Side-chain recognition at a helical face of L-2-amino-thiazoline-4-carboxylic acid hydrolase

The target, L-2-amino-thiazoline-4-carboxylic acid hydrolase from a Gammaproteobacteria bacterium: MEPIAYLDRVKIQIEILLPLYRRLRQEIGATRAAELLREAVDEYARGVGAAAAAAPGSSLDRLRSLMPMFVAGAALEVEPLADDARNLAMNVRRCKYAEFFQSIGEPEFGAMITCDMDPPMTAGIGDDLELERSQTILKGGSHCDFRWRAKD

The starting design, an 82-residue minibinder: GRRRRSAREVVEELERRFDRFAAEVRAAGDEEALYDVELFQYFARRIARDLRERGDEEALRRFAEFALEELRRRARAWRRRR

Here is the predicted structure of the unmutated complex.
């Protein structure tokens, strides 16, 4: 039996996460609700990275092990740039996560629960792994410019 | 007439309902629904903890009540699909 693609799982999950977030906004205001959500996502994403750190290999290898989940179902159109012992770099030219959240009028919520996972997840994988990313499609960029690098 | 539950009472009920539903889903072998329930529980716990640390008991109670009702709704929908 084929598992549900991660994009489809995200769609199912927001059926409850988005109403929770909207209710939180009602209770404590939009600014504070966003701060709490970002903190919660940061903690969650670090945990995802830490779980991957149990796998053998370098921090970059552990990161590579997570990629199939995110790209499943052709959810990302990836332009590879570098993939070697110290670097994993790519541009994402089309992102179905971004298209979905834009289509439901929730690009900011969508970015918090998808794009904003990437830096804390990177940190959870290993403190020797850095991510540079200056833009994402969901946040208004022309592409997502991922540049992971293993430090000394 | 019903008495208004305290935030603590609602959060405790929410936790019991999460545990019960997760166990039911696990026994059914529905790994995807189990993942979804556990994700829901994680974020609900994190938000509730933050509201409690702020001392906003009324916001905590109303949030927890909303989360509890959403969990019940999701559990009923899951059972109907079986």
């Amino acid at each position: 039996m084929e598992p549900i693609a991660y994009l489809d799982r995200v769609k199912i999950q927001i059926e409850i996460l988005l109403p929770l977030y909207r209710r939180l906004r009602q209770e404590i205001g939009a600014t504070r609700a966003a701060e709490l959500l970002r903190e919660a996502v940061d903690e969650y994403a670090r945990g995802v990275g830490a779980a991957a750190a149990a796998a053998p290999g370098s921090s970059l290898d552990r990161l590579r092990s997570l990629m199939p989940m995110f790209v499943a179902g052709a959810a990302l159109e990836v332009e590879p740039l570098a993939d070697d012992a110290r670097n994993l770099a790519m541009n994402v030219r089309r992102c179905k996560y971004a298209e979905f959240f834009q289509s439901i009028g929730e690009p900011e919520f969508g970015a918090m629960i998808t794009c904003d996972m990437d830096p804390p997840m990177t940190a959870g994988i290993g403190d020797d792994l850095e991510l540079e990313r200056s833009q994402t499609i969901l946040k208004g960029g022309s592409h997502c410019d991922f540049r992971w690098r293993a430090k000394d | 007439g019903r008495r208004r539950r305290s935030a603590r009472e609602v959060v405790e009920e929410l936790e019991r309902r999460f545990d019960r539903f997760a166990a039911e889903v696990r026994a059914a072998g529905d790994e995807e629904a189990l993942y979804d329930v556990e994700l829901f529980q994680y974020f609900a716990r994190r938000i509730a903890r933050d509201l409690r640390e702020r001392g906003d008991e009324e916001a905590l109670r109303r949030f927890a009540e909303f989360a509890l009702e959403e969990l019940r709704r999701r559990a009923r929908a899951w059972r109907r699909r079986r």

The site was a helical surface on the target. Ile16, Leu17, Pro19, Leu20, Leu24, Leu36, Ala40, Val41 and Tyr44 formed a largely nonpolar patch, accompanied by Gln13 and charged residues such as Arg9, Arg23, Glu27, Glu39 and Glu43. The binder laid its second and third helices against it. All structures here were computed, and every effect on binding is a prediction drawn from them. Each mutant was made from, and compared with, the best design so far, called the working design.

The first mutant carried F66D. Phe66, on the binder's third helix, had rested against the target's Pro19, Leu20 and Arg23. Binding with F66D was predicted to worsen sharply, and the edit was dropped. No reliable bound arrangement emerged. Aspartate probably could not replace a broad ring on this nonpolar surface, and would be costly to strip of water, even with an arginine nearby.

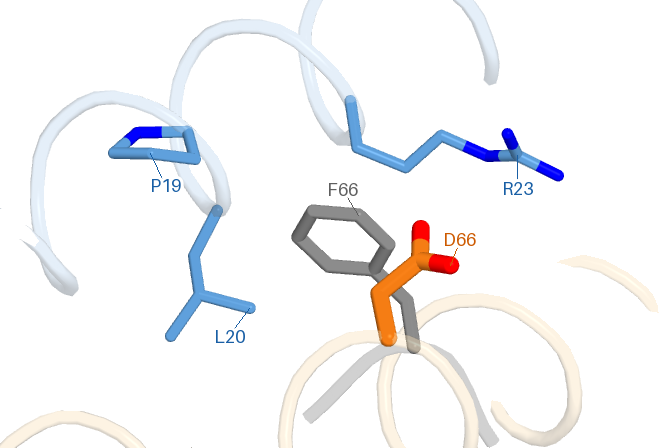
F66D beside the target's Pro19, Leu20 and Arg23, with the old side chain gray, the new one orange and target residues blue. Only one of the repeated predictions is pictured each time, with dashes for its possible hydrogen bonds; the discussion ignores those that don't recur across predictions.

Y42I and R62L were made together. Tyr42, on the binder's second helix, had lain against the target's Glu43 and Tyr44. Arg62, on the third, had formed a salt bridge with the target's Glu27 while sitting near the like charge of Arg23. The double variant was thought to leave the binder far less able to bind, and was set aside. Its position on the target was uncertain. An aromatic ring and an ion pair had gone at once, so neither loss could be singled out.

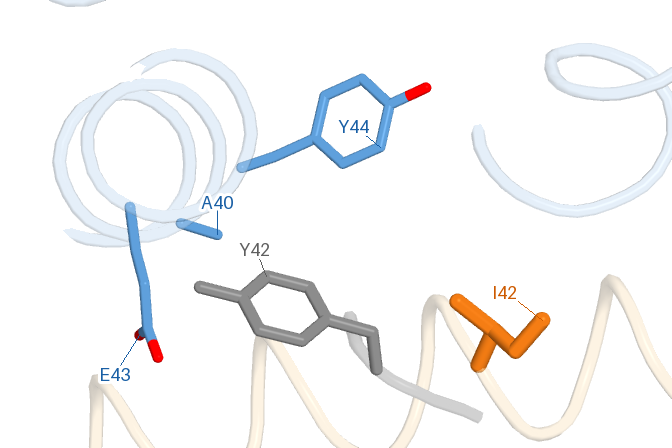
Y42I with the target's Ala40, Glu43 and Tyr44.

R62Y changed only the binder arginine that paired with the target's Glu27. Scoring it suggested much poorer binding, and the arginine stayed. Again the complex could not be modelled with confidence. Tyrosine can donate a hydrogen bond but has no positive charge, so the attraction to Glu27 seemed to outweigh any repulsion from the target's Arg23.

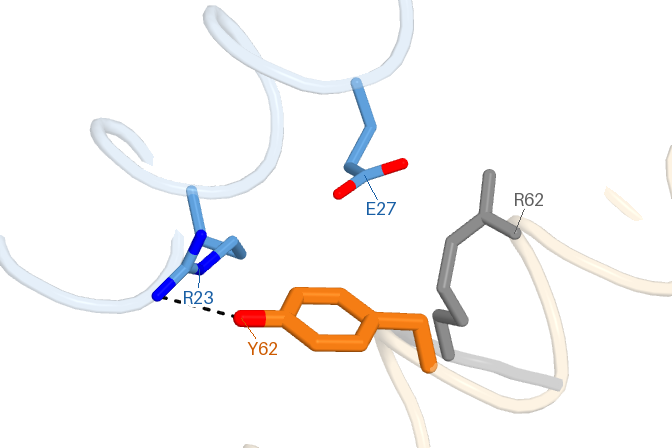
R62Y with the target's Arg23 and Glu27.

Y42A cut back to a methyl group the binder side chain that lay on the target's Glu43 and Tyr44. With Y42A in place, predicted binding fell, and the starting sequence remained the working design. The model gave no dependable placement. Alanine suits a helix well, so lost contact surface was a likelier cause than a weakened helix.

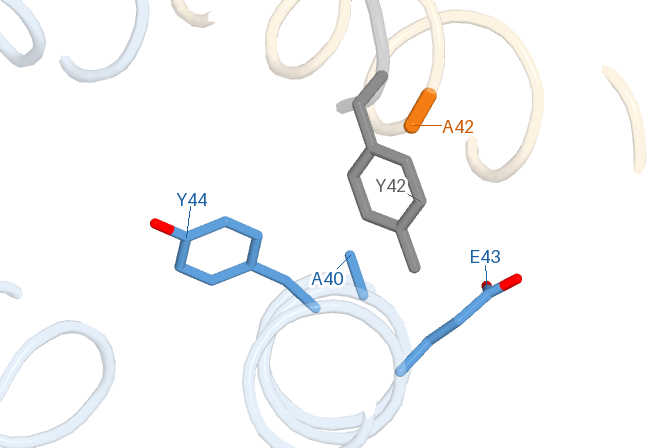
Y42A with the target's Ala40, Glu43 and Tyr44.

The next mutant combined E32D and F40M, both on the second helix. The binder's Glu32 had touched the target's Ile4, hydrogen-bonded to its backbone and formed a salt bridge with Arg9. Phe40 had covered the target's Ile16 and Leu20. Binding with the pair was predicted to improve, and both edits entered the working design. The shorter Asp32 kept the bridge to Arg9 but gave up Ile4, while Met40 met the same two residues as the ring had. These contacts did not explain the gain, and this mutant alone could not assign it to either edit.

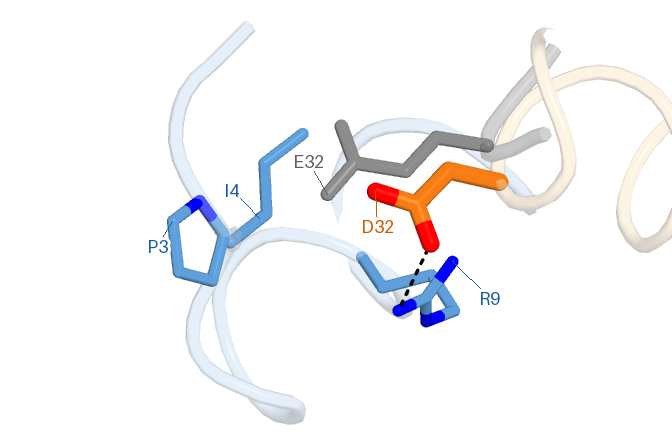
E32D with the target's Pro3, Ile4 and Arg9.

L39F altered the binder's Leu39, which sat on the second helix against the target's Gln13, Leu17 and Tyr44. The L39F variant was thought to leave the binder far better able to bind, and it became the working design. Phe39 kept all three partners and reached Ile16 as well, and the binder's Tyr42 gained a hydrogen bond to the backbone of the target's Tyr44. The larger, flat side chain probably filled the space between the target's helices more completely while keeping it nonpolar.

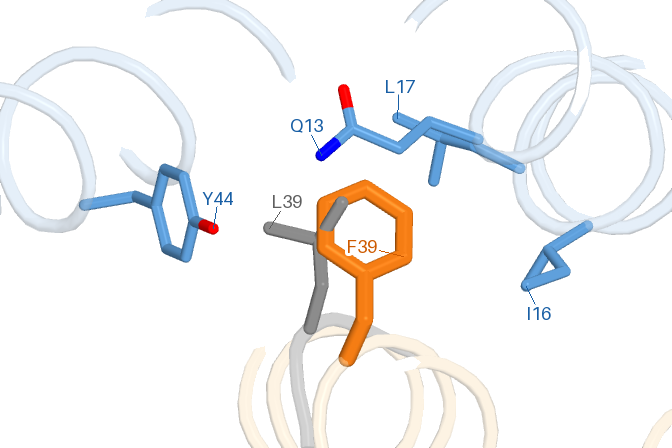
L39F with the target's Gln13, Ile16, Leu17 and Tyr44.

Y35G came with F66M. The binder's Tyr35 had leaned on the target's Arg9 and hydrogen-bonded to Gln13 and Tyr44, while Phe66 had covered Pro19, Leu20 and Arg23. Scoring the pair suggested much poorer binding, and neither edit was kept. Gly35 only grazed Arg9 and made neither hydrogen bond, whereas Met66 retained the ring's partners. Glycine, which also tends to loosen a helix, was the more obvious suspect, but the two effects were not separated.

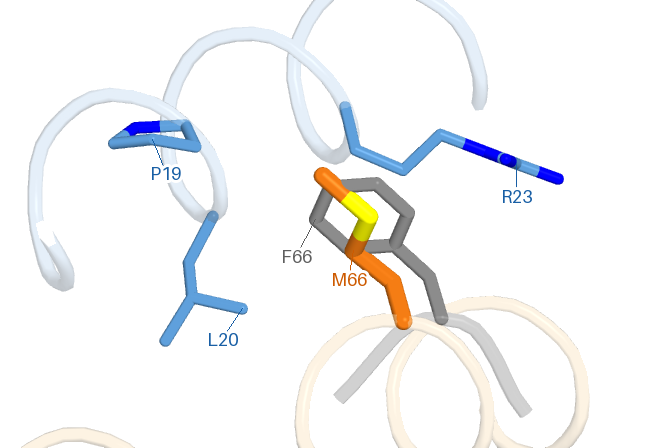
F66M with the target's Pro19, Leu20 and Arg23.

R74E reversed the charge of the binder's Arg74, which touched the target's Ile16 from the third helix. With R74E in place, modelled binding fell, so the arginine was retained. Glu74 still reached Ile16 but brought a negative charge close to the target's Glu15. Elsewhere the binder's Asp36 and Phe39 slipped off Ile16, and Tyr35 lost its bond to Gln13. Repulsion from Glu15 may have contributed, as may the simple loss of the arginine.

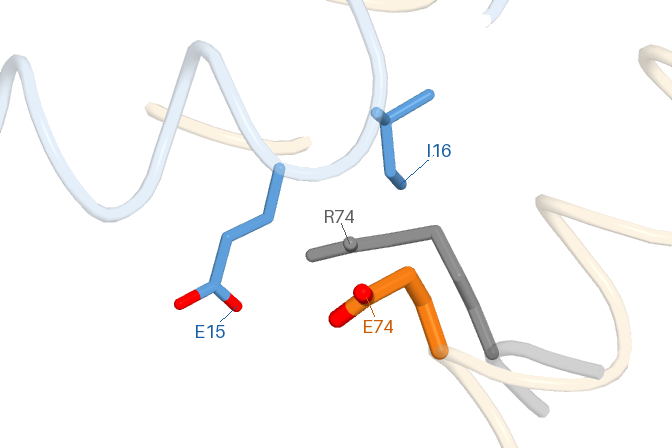
R74E with the target's Glu15 and Ile16.

R46P fell within the binder's second helix, where Arg46 had lain across the target's Glu39 and Ala40 and formed a salt bridge with Glu43. Binding with R46P was predicted to worsen greatly, and the edit was discarded. Pro46 touched only Ala40, and the binder's Tyr35, Phe39 and Tyr42 each lost a contact. Proline removed the ion pair and, lacking a backbone amide hydrogen, probably also distorted the helix that carried most of the interface.

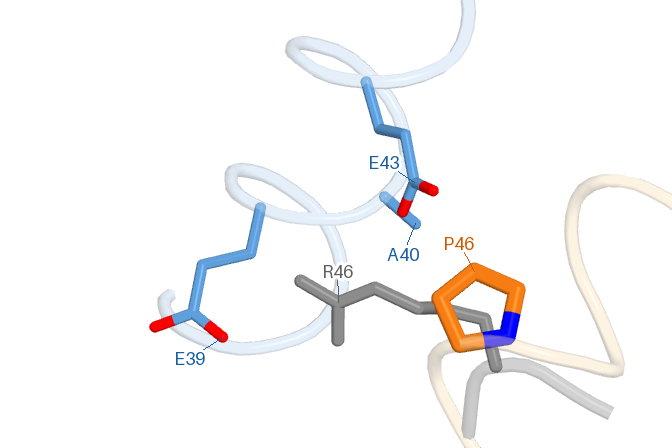
R46P with the target's Glu39, Ala40 and Glu43.

F39E put an acid in place of the binder ring that spanned the target's Gln13, Ile16, Leu17 and Tyr44. This variant was thought to leave the binder much less able to bind, and Phe39 stayed. The glutamate lay against Gln13 and Tyr44 and hydrogen-bonded to both, but abandoned Ile16 and Leu17. The new bonds apparently could not repay the lost nonpolar contact and the cost of partly burying a polar group.

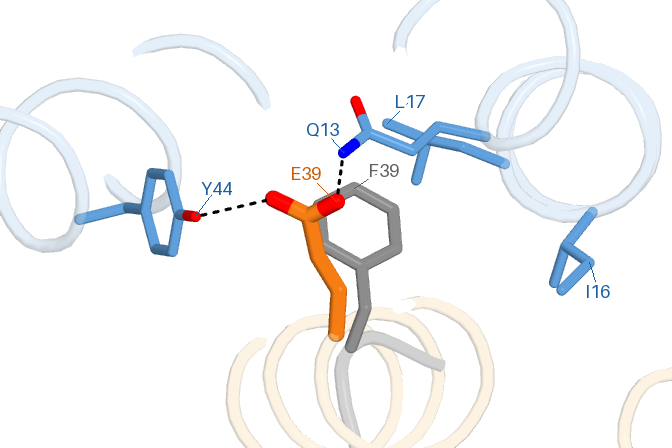
F39E with the target's Gln13, Ile16, Leu17 and Tyr44.

R74F offered the target's Ile16 an aromatic partner instead of the binder's arginine. Scoring R74F suggested poorer binding, and it was not adopted. Phe74 did touch Ile16, but the same neighboring contacts disappeared as with R74E. Since a neutral residue also fared worse, repulsion could not be the whole story at this position. Arginine may have offered a useful combination of a flexible stem for Ile16 and a positive charge in the vicinity of the target's Glu15, though it formed no salt bridge there.

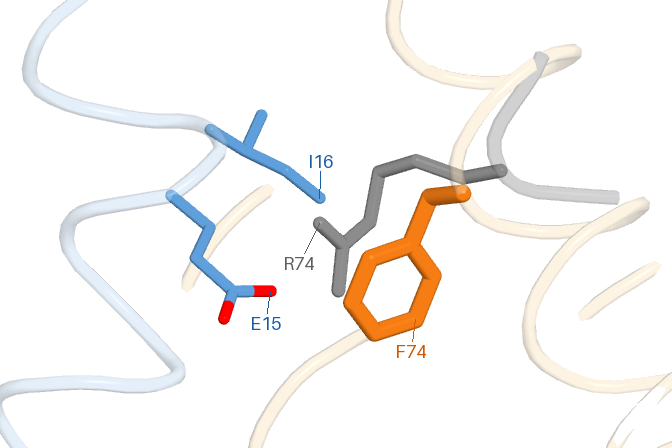
R74F with the target's Glu15 and Ile16.

F43D was paired with R62H. Phe43, on the binder's second helix, had nestled among the target's Leu17, Ala40, Val41 and Tyr44, and Arg62 had bridged to Glu27. With both edits in place, predicted binding fell steeply, and the working design was unchanged. No trustworthy complex was obtained. A carboxylate suits such a nonpolar hollow poorly, and histidine is shorter than arginine and mostly uncharged, so either edit might have been enough.

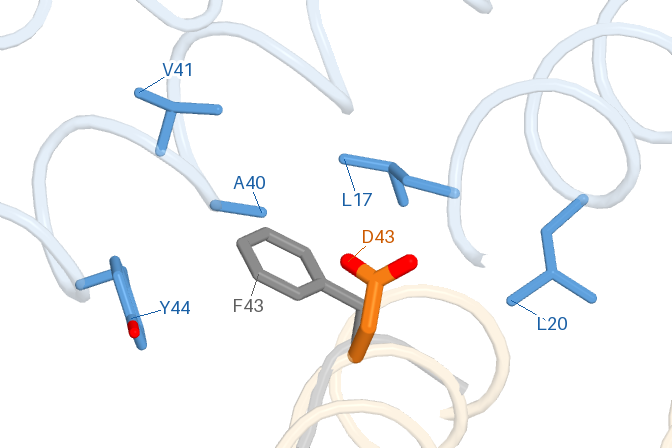
F43D, laid onto the working design's pose, with the target's Leu17, Leu20, Ala40, Val41 and Tyr44.

F39Q placed a neutral amide where the binder's Phe39 met the target's Gln13, Ile16, Leu17 and Tyr44. Binding with F39Q was predicted to worsen markedly, and the ring was kept. Like glutamate, Gln39 hydrogen-bonded to Gln13 and Tyr44 but left Ile16 and Leu17 untouched, and a few new contacts elsewhere did not compensate. Charge alone therefore seemed not to be the trouble. The order of phenylalanine over leucine, with both polar residues far behind phenylalanine, pointed to a need for nonpolar bulk.

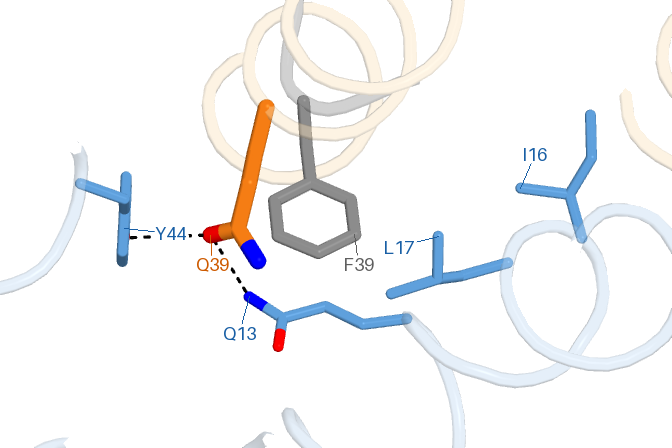
F39Q with the target's Gln13, Ile16, Leu17 and Tyr44.

M40F restored the original residue where the binder's Met40 touched the target's Ile16 and Leu20. The M40F variant was thought to leave the binder about as able to bind as before, and Met40 remained. The ring met the same two residues, so either hydrophobic side chain appeared to serve. This hinted that E32D had supplied the earlier gain, although Phe39 had been added since. The binder's Asp36 and Phe39 lost touch with Ile16 here too, which argued against reading much into those losses in other mutants.

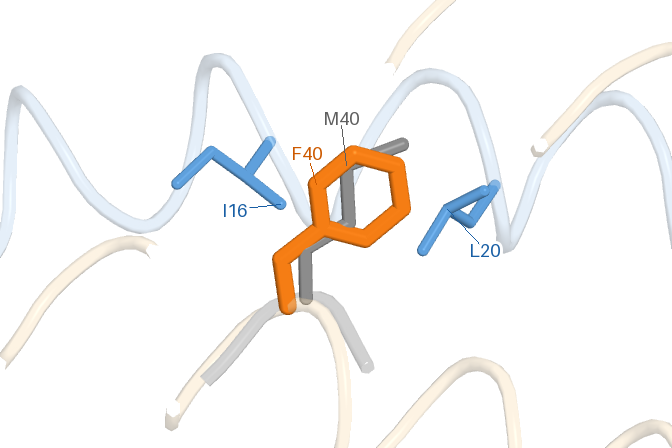
M40F with the target's Ile16 and Leu20.

R62F substituted a nonpolar ring for the binder arginine that lay between the target's Arg23 and Glu27. Scoring it suggested far poorer binding, and it was rejected. Phe62 rested on both residues and removed the like-charge encounter, but could make no salt bridge. Every mutant lacking Arg62 had fared much worse, two of them with no other edit, which implied that the ion pair with Glu27 mattered more than added packing.

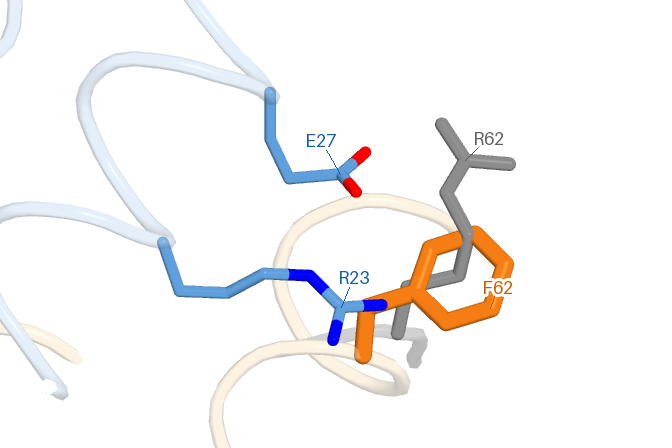
R62F with the target's Arg23 and Glu27.

Y42F removed the hydroxyl from the binder's Tyr42, which lay on the target's Glu43 and Tyr44 and hydrogen-bonded to the backbone of Tyr44. With Y42F in place, predicted binding rose, and the edit was carried forward. Phe42 kept both packing partners without the hydrogen bond. Taken with the alanine result, this suggested that the ring was the useful part. The hydroxyl may have cost more to desolvate than its bond returned, though the contacts alone did not account for the improvement.

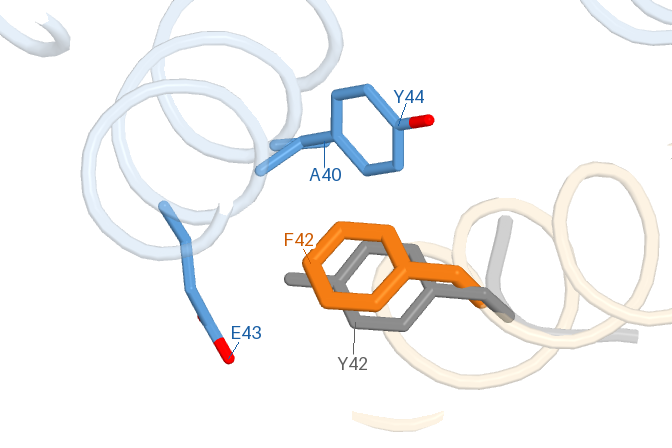
Y42F with the target's Ala40, Glu43 and Tyr44.

That mutant was the best design overall. It carried E32D, L39F, F40M and Y42F, had a confidently modelled interface, and was predicted to bind far better than the starting design.

Its sequence: GRRRRSAREVVEELERRFDRFAAEVRAAGDEDALYDVEFMQFFARRIARDLRERGDEEALRRFAEFALEELRRRARAWRRRR

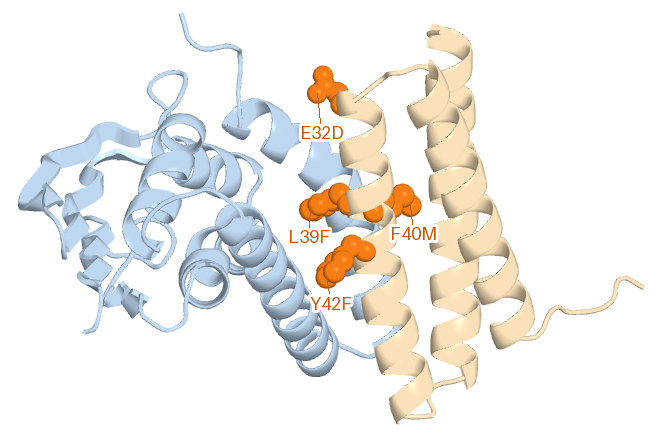
The whole final complex, with the target pale blue, the binder pale orange and the side chains that differ from the start shown as orange spheres.

For this target, the predictions favored a nonpolar, largely aromatic center on the binder's second helix. Phenylalanine was preferred at binder position 39, against the target's Gln13, Ile16, Leu17 and Tyr44, and at 42, against Glu43 and Tyr44, while position 40 accepted methionine or phenylalanine. The binder's Phe66 was best left over the target's Pro19 and Leu20. Its Phe43 and Tyr35 also made extensive contact, although each was changed only alongside another edit.

Around that center, the predictions favored matched charges: the binder's Arg62 for the target's Glu27, Arg46 for Glu43, Arg74 beside Ile16 and near Glu15, and, less certainly, aspartate at 32 for Arg9. They disfavored polar or acidic side chains on the nonpolar patch, even ones that made hydrogen bonds, along with aromatic replacements for Arg62 or Arg74, loss of the ring at 42, and proline or probably glycine in the second helix.